The target is adenine methyltransferase, with the sequence: MSWSEDKLFSSKKQDWGTPWSFFNKINDEFNFVLDAAASAENHKCVLYLTRNALSLPWHKISRGEAVWLNPPYGREVGKWIEKSYWESTKGCTVVCLTFARTDTKWWHDWAMRAAEIRLVRGRIKFQKAPNSAPAPSCLLIFDEKRRTPRFSAMER

The starting design is a minibinder of 66 residues: MSRREARREARRLQRRVENLVPYFEDADASASSRRPRRTRRVSPDGRWVREELRLDGVVGAPEVPL

Predicted structure:
């Protein structure tokens, strides 16, 4: 019948990392200093958060510089997007890679508050994933300067 | 990046983590989470060292050329 995101991404999804080729293009633009959802084995910044990230002050840790987020997949994604918005109101830019789930409550409550929604053409092949992503991806770019999104696009 | 530049960046990152200590001292955290923990790991080829500094869930792990 219906598929849950947990079933579609069940095995080892916590180890799925953003491909470096994709990350590097975005990092050239933003110069990320903090990876907000990472591990010792899977982090894109030398400064990263391994646990309790939703309770930590990203804007203070990054000292107002850019924060990268590829949130853990699952039912809690909305909390990560909400956190990204609130941190951006406190003086840092947060760039979140997530699936373009435009039908969800968290998309309308929080994703639509991004300064830019950048749509990714093609499907991302995440590190250690068996297949390309099962859904379209986007970047949510949260910036205190604008709360009404501009839409843009990029290649995978 | 020169070895000297890499060491300066590593010290800057480590100071950034250390400067977070007062933030955690105002929380009801365990004693172990109030001081940064240091670890050091040499790369498999011997060309880099990773100097990890951990404070609660915050990790700074710059790599410095040997």
């Amino acid at each position: 019948m219906s598929w849950s995101e947990d079933k579609l991404f069940s095995s080892k999804k916590q180890d799925w990392g953003t491909p470096w080729s994709f990350f590097n293009k975005i990092n050239d633009e933003f110069n990320f200093v903090l990876d907000a959802a990472a591990s010792a084995e899977n982090h894109k910044c030398v400064l990263y958060l391994t646990r309790n990230a939703l309770s930590l002050p990203w804007h203070k840790i990054s000292r107002g510089e850019a924060v990268w987020l590829n949130p853990p997949y699952g039912r809690e994604v909305g909390k990560w997007i909400e956190k990204s918005y609130w941190e951006s109101t406190k003086g840092c830019t947060v760039v979140c890679l997530t699936f373009a789930r435009t039908d969800t409550k968290w998309w309308h409550d929080w994703a639509m508050r991004a300064a830019e929604i950048r749509l990714v053409r093609g499907r991302i092949k995440f590190q250690k994933a068996p297949n390309s992503a099962p859904a379209p991806s986007c970047l949510l770019i949260f910036d205190e300067k604008r709360r009404t999104p501009r839409f843009s696009a990029m290649e995978r | 990046m020169s070895r000297r530049e890499a060491r300066r960046e590593a010290r800057r990152l480590q100071r950034r983590v250390e400067n977070l200590v007062p933030y955690f001292e105002d929380a009801d955290a365990s004693a172990s989470s109030r001081r940064p923990r240091r670890t050091r790991r040499v790369s498999p080829d011997g060309r880099w060292v990773r100097e990890e500094l951990r404070l609660d869930g915050v990790v700074g792990a710059p790599e410095v050329p040997l």

All structures and binding outcomes described here come from a predictive model, and none has been measured.

The first trial makes L13V and R16Y in the binder's helix, and by the model the variant is less likely to bind than the starting design. The shorter valine keeps target V46 but loses L47. Tyrosine packs against target L47, I61 and R63 and hydrogen bonds to the nearby backbone, but gives up the arginine's salt bridge to target E65. Either loss could outweigh these gains, and the start remains the working design.

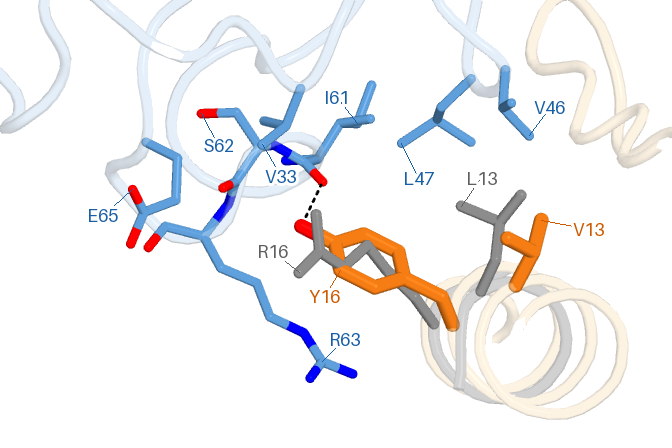
R16Y and L13V near target V46, L47, I61, R63 and E65, with old side chains gray, new ones orange and target residues blue. Here and below, any dashes link polar atoms that lie close in one sampled model; some don't hold up in repeat predictions, and the text doesn't count them.

The second trial pairs N19H with R50M, which lowers the predicted likelihood of binding. Binder position 19 only grazes target R63 with either side chain, while methionine loses the arginine's marginal contact with target A40 and H43. Such small changes do not readily explain the result.

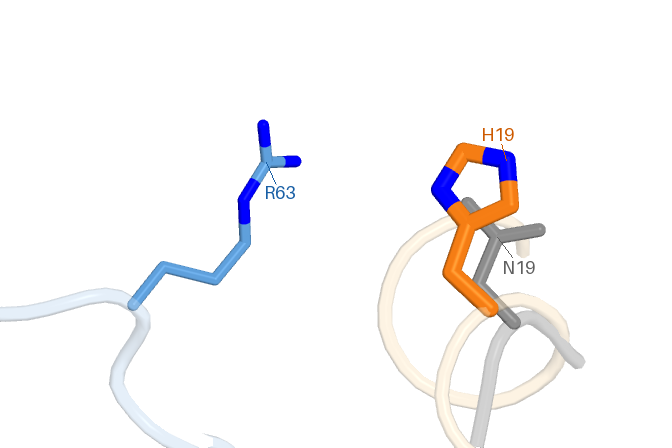
N19H beside target R63.

Combining R16H, D56G and P62Y in the third trial makes the binder more likely to bind, by the model. Histidine rests against target L47 and R63 and hydrogen bonds to the backbone of target I61. Being mostly neutral, it plausibly relieves repulsion between binder R16 and target R63, although the first trial shows that removing this charge guarantees no gain. Binder G56 gives up a salt bridge to target R51, and binder Y62 finds no lasting contact. Elsewhere, binder R50 gains a hydrogen bond to target H43. The credit cannot be divided, and all three substitutions enter the working design.

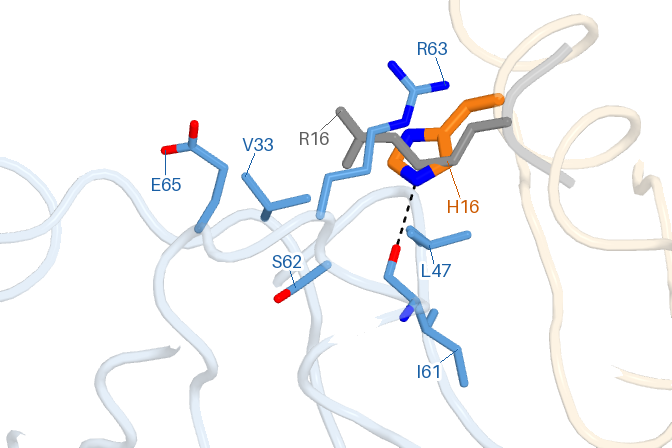
R16H among target L47, I61, R63 and E65.

With H16D and L20E, the fourth trial is predicted to be far less likely to bind. The histidine's contacts disappear, as does the packing of binder L20 against target I61, and the binder adopts a different pose. Carboxylates are costly to remove from water and probably suit this largely nonpolar patch poorly.

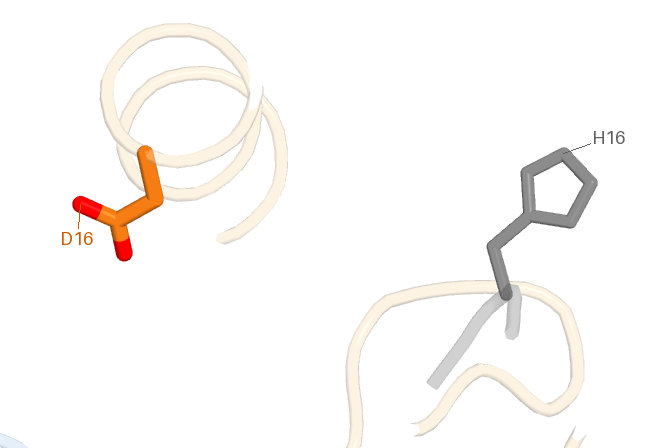
H16D, with the old binder laid onto the new pose and no target residue near enough to draw.

The fifth trial introduces L20G and G56A, and the model finds binding far less likely. The binder can no longer be placed reliably. Glycine removes the side chain that covered target I61 and tends to destabilize helices, a plausible cause, though an effect of alanine in the loop near target R51 cannot be excluded.

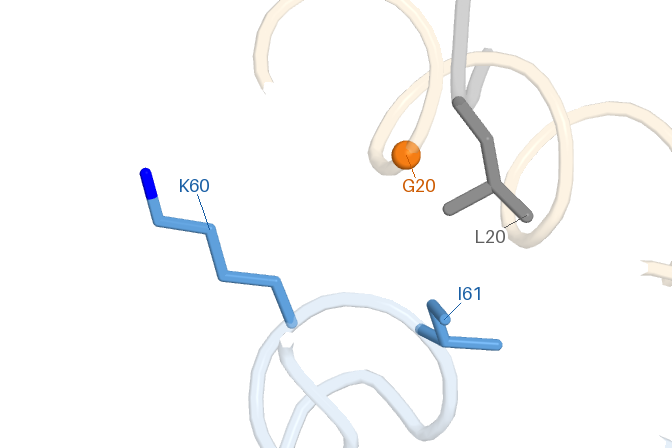
L20G near target K60 and I61.

In the sixth trial, L20V and G60Q leave the design much less likely to bind in the model. Valine scarcely reaches target I61, suggesting that nonpolar character without leucine's length is insufficient. Glutamine, like the glycine before it, only skims target V46 and L47, while binder R54 comes close to the like charge of target R51.

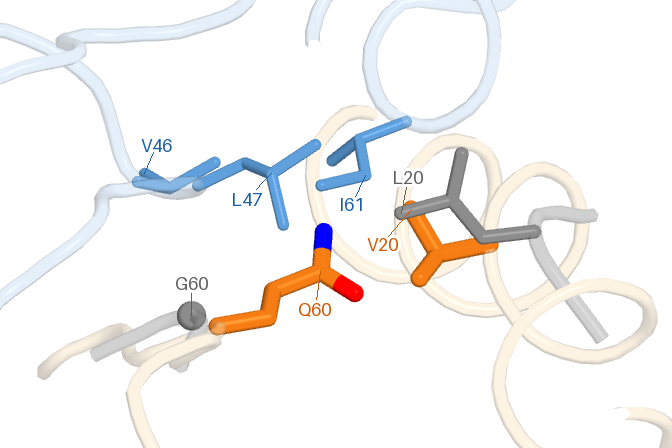
L20V and G60Q near target V46, L47 and I61, with the old binder laid onto the new pose.

The seventh trial tests H16N with L20Y, and the computed likelihood of binding falls sharply. No dependable pose emerges. Asparagine offers less surface than histidine to target L47 and R63, and tyrosine may bring an unsatisfied hydroxyl near target I61, but both explanations are conjecture.

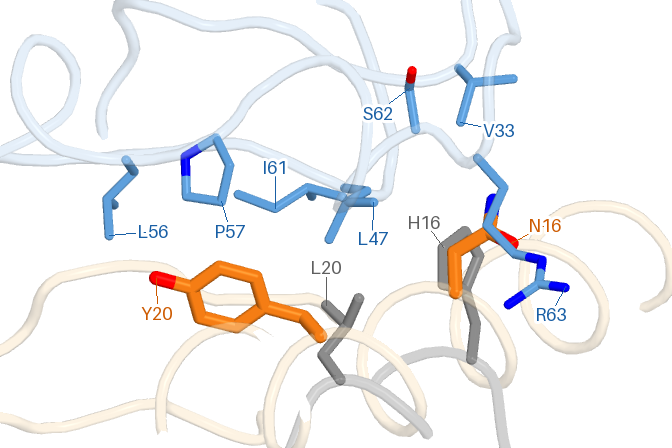
H16N and L20Y among target L47, L56, P57, I61 and R63.

R50A and V59F, in the eighth trial, make binding far less likely by the model. In the working design, R50 hydrogen bonds to target H43 and Y48, and binder V59 meets that same tyrosine through both backbone and side chain. Alanine cannot make the arginine's bonds, and phenylalanine may crowd the paired strands, though the variant's pose is too uncertain to show this.

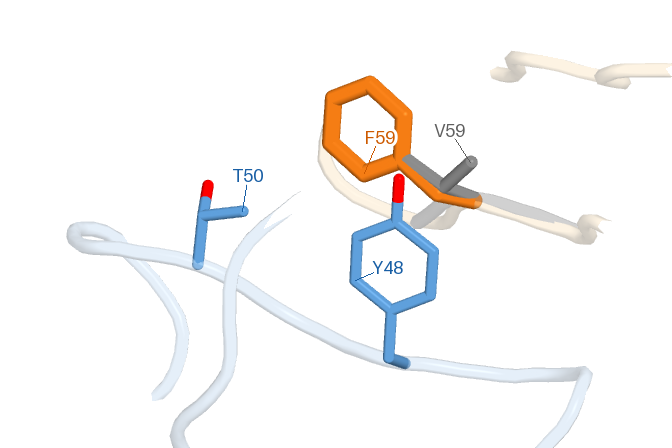
V59F beside target Y48 and T50.

The ninth trial makes E52R and G56S, and the variant is predicted to be about as likely to bind as the working design. Where glutamate hardly reached the target, arginine hydrogen bonds to target Y48 and the backbone of A40. However, binder R50 loses its bond to target H43, and binder G57 loses one to target T50. Gains and losses may cancel, and neither substitution is kept.

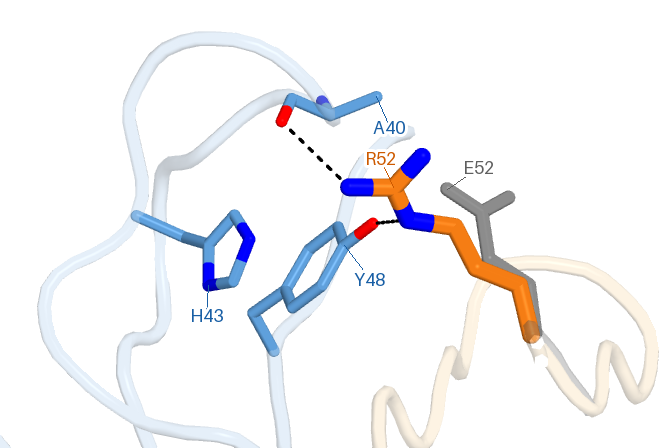
E52R near target A40, H43 and Y48.

In the tenth trial, L20S with V59L is far less likely to bind, according to the model, which settles on no clear pose. Serine is probably too small and polar to cover target I61. Leucine favors strands less than valine does and may disturb the pairing with target Y48.

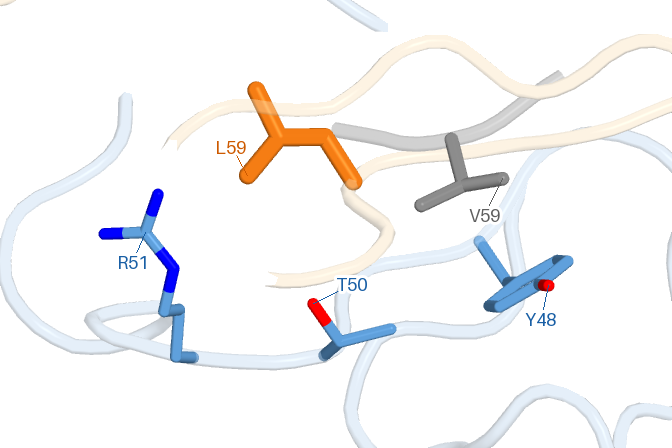
V59L near target Y48, T50 and R51, with the variant laid onto the earlier design's pose.

The eleventh trial combines L20T and A61P, greatly reducing the modelled likelihood of binding. The binder's placement is again uncertain. Threonine is shorter and more polar than the leucine that met target I61. Proline lacks an amide hydrogen and distorts strands, so it could disrupt the backbone pairing of binder position 61 with target V46.

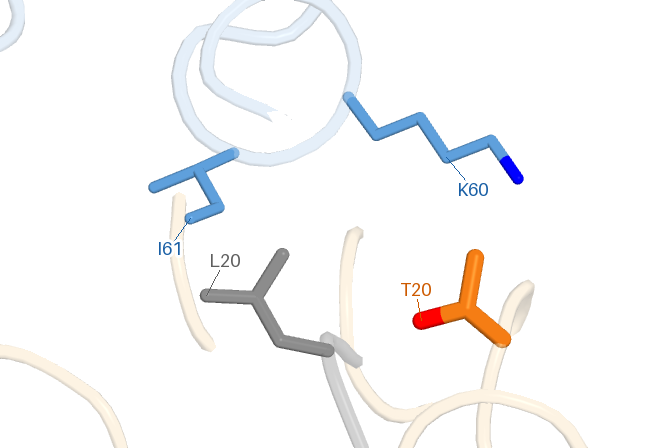
L20T near target K60 and I61, with the variant laid onto the earlier design's pose.

E52V, R54S and A61L make up the twelfth trial, which the model rates far less likely to bind. Binder L61 retains the backbone bond to target V46, but positions 52 and 54 lose their light contacts with target A40, Y48 and T50. The pose shifts, bringing binder H16 against target I61 and breaking the bond from binder R50 to target H43. The long polar side chains may have helped to orient the binder's sheet.

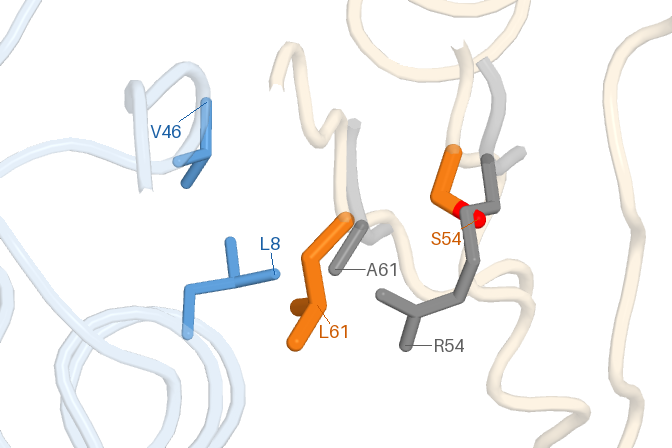
A61L and R54S with target L8 and V46, the old binder laid onto the new pose.

The thirteenth trial, L20F with V58M, leaves the predicted likelihood of binding essentially unchanged. Phenylalanine keeps target I61 and adds K60, while methionine keeps target L49 and I61 and adds L47. This patch appears to tolerate larger nonpolar residues, at least as a pair, without rewarding the extra contact. The working design stays as it is.

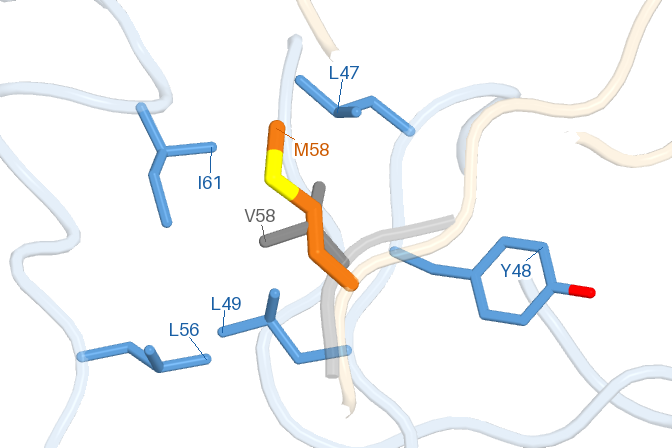
V58M among target L47, L49, L56 and I61.

L13V and F24L come together in the fourteenth trial, and by the model the design is more likely to bind. Binder L24 lies against target P57 and I61, whereas phenylalanine lay against L56, and binder E52 gains a hydrogen bond to target Y48. Valine loses target L47 and only brushes V46. The repacking at position 24 is thus a plausible source of the gain, but it is not isolated, and both substitutions are carried forward.

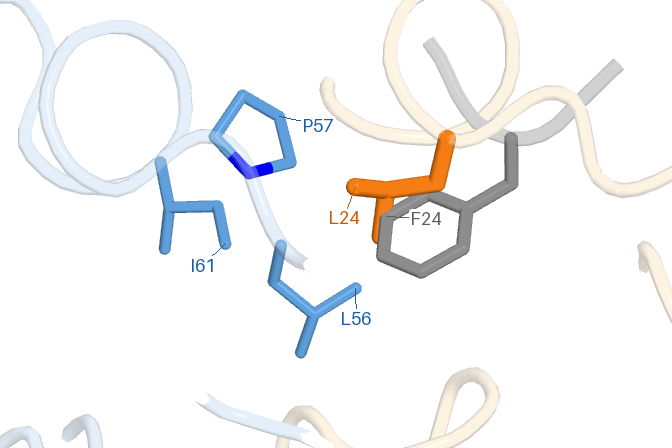
F24L beside target L56, P57 and I61.

The fifteenth trial makes Y23M and L24Q, after which the model considers binding much less likely and offers no reliable pose. Methionine replaces the ring that lay along target K60, and glutamine puts a polar amide where leucine met target P57 and I61. Together they probably loosen this end of the binder's helix from the target.

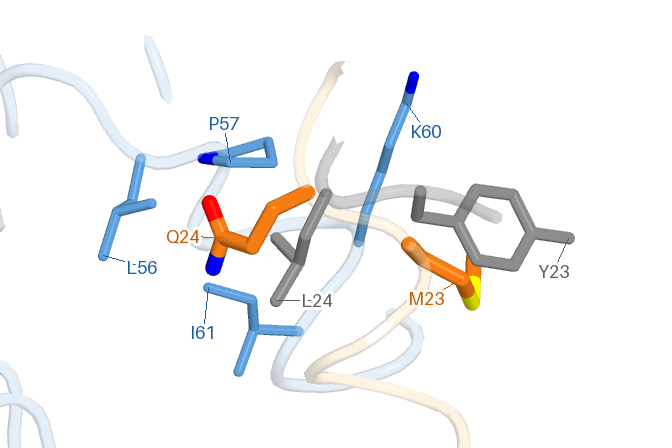
L24Q and Y23M near target L56, P57, K60 and I61, with the variant laid onto the earlier design's pose.

With R12P and A61Q, the sixteenth trial is computed to be far less likely to bind. Glutamine preserves the backbone bond to target V46 and adds a hydrogen bond to H43, and proline loses only a faint contact with target V46. The contacts do not explain so large a decline, which may instead reflect proline disrupting the binder's helix.

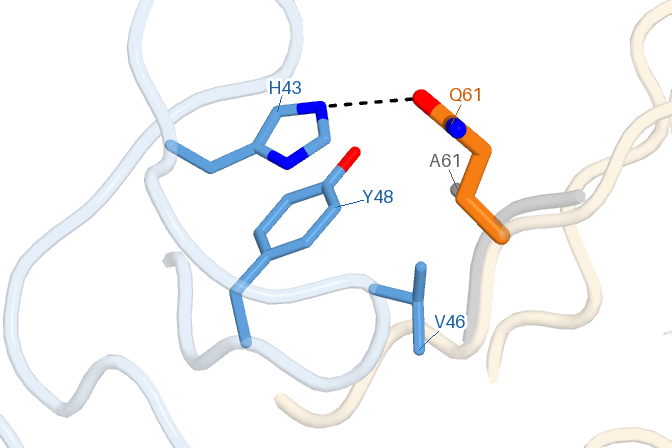
A61Q near target H43, V46 and Y48.

The seventeenth trial pairs E52T with G57R, and the predicted chance of binding drops steeply. Arginine keeps the backbone pairing with target T50 and adds contacts with R51, N52, S55 and L56, while threonine loses the hydrogen bond to target Y48. That loss, a positive charge beside target R51, or strain in a loop suited to glycine could each outweigh the added contacts.

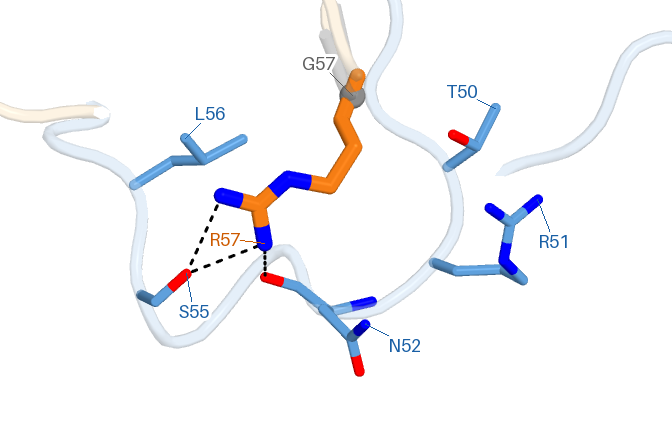
G57R among target T50, R51, N52, S55 and L56.

In the eighteenth trial, A29P and A31F, in the loop after the binder's helix, make binding more likely by the model. Neither alanine held a stable contact. Proline now packs against target N52, while phenylalanine stays unengaged. Nearby, the backbone of binder A27 hydrogen bonds to target S55, and binder D28 bonds to target N52 and rests on L56, although binder L24 loses target P57. Proline may stiffen the loop in a useful shape, but phenylalanine could also contribute. Both join the working design.

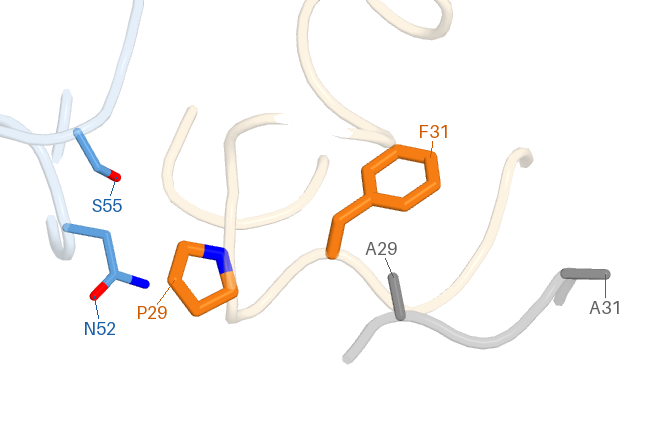
A29P and A31F with target N52 and S55, the old binder laid onto the new pose.

The nineteenth trial introduces E51Y and V58I, giving a variant predicted to be far less likely to bind. Binder position 51 has no lasting contact either way, and isoleucine meets target L49 and I61 as valine did. Yet the pose shifts: binder L24 trades target I61 for P57, and binder A27 and D28 lose their hydrogen bonds to target S55 and N52. The added bulk may displace the helix, though methionine was tolerated at position 58 alongside L20F, so isoleucine's rigid branched shape or an indirect effect of tyrosine seems more plausible than size alone.

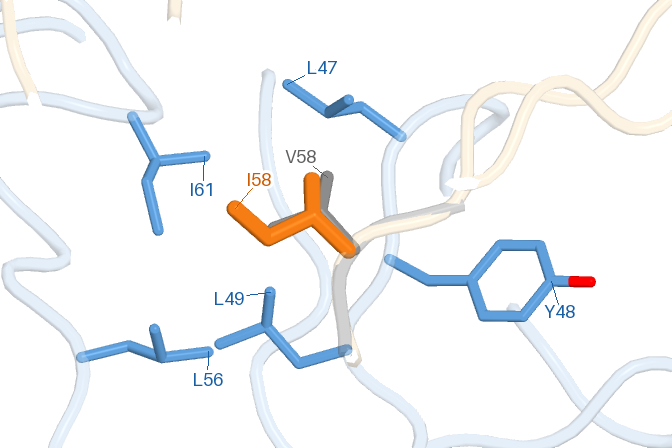
V58I among target L47, L49, L56 and I61.

The best design overall is that of the eighteenth trial, carrying L13V, R16H, F24L, A29P, A31F, D56G and P62Y. By the model it is far more likely to bind than the start, and its interface is predicted with confidence.

Its sequence is: MSRREARREARRVQRHVENLVPYLEDADPSFSSRRPRRTRRVSPDGRWVREELRLGGVVGAYEVPL

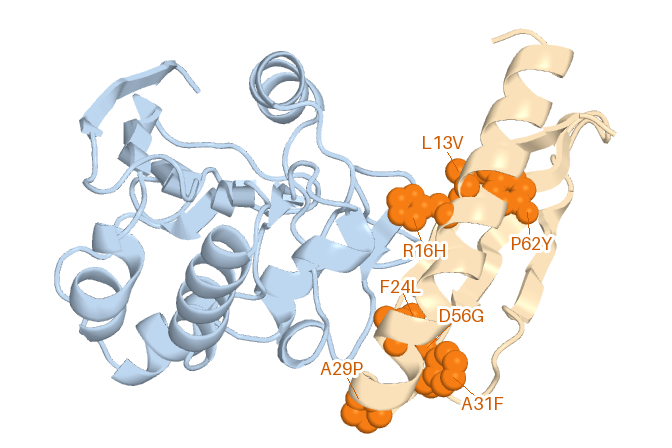
The whole final complex, with the target pale blue, the binder pale orange and side chains that differ from the start as orange spheres.

For this target, the predictions favor a binder that pairs with the exposed strand and covers the nonpolar patch beside it. Binder G57, V59 and A61 make backbone hydrogen bonds to target T50, Y48 and V46, respectively, supported by long polar side chains at binder positions 50, 52 and 54. Binder L20, L24 and V58 surround target I61, and position 20 appears to need a nonpolar residue with at least leucine's reach. A mostly neutral histidine at binder position 16 suits the neighborhood of target R63, binder Y23 covers target K60, and the proline-containing loop at binder positions 28 to 30 engages target N52.

Because the substitutions were always made in combination, these preferences remain inferences. The predictions disfavor variants with short or polar residues at binder position 20, a polar residue at 24, larger side chains at 57 or 59, or proline within the helix or pairing strand. Additional contacts alone do not reliably make predicted binding more likely.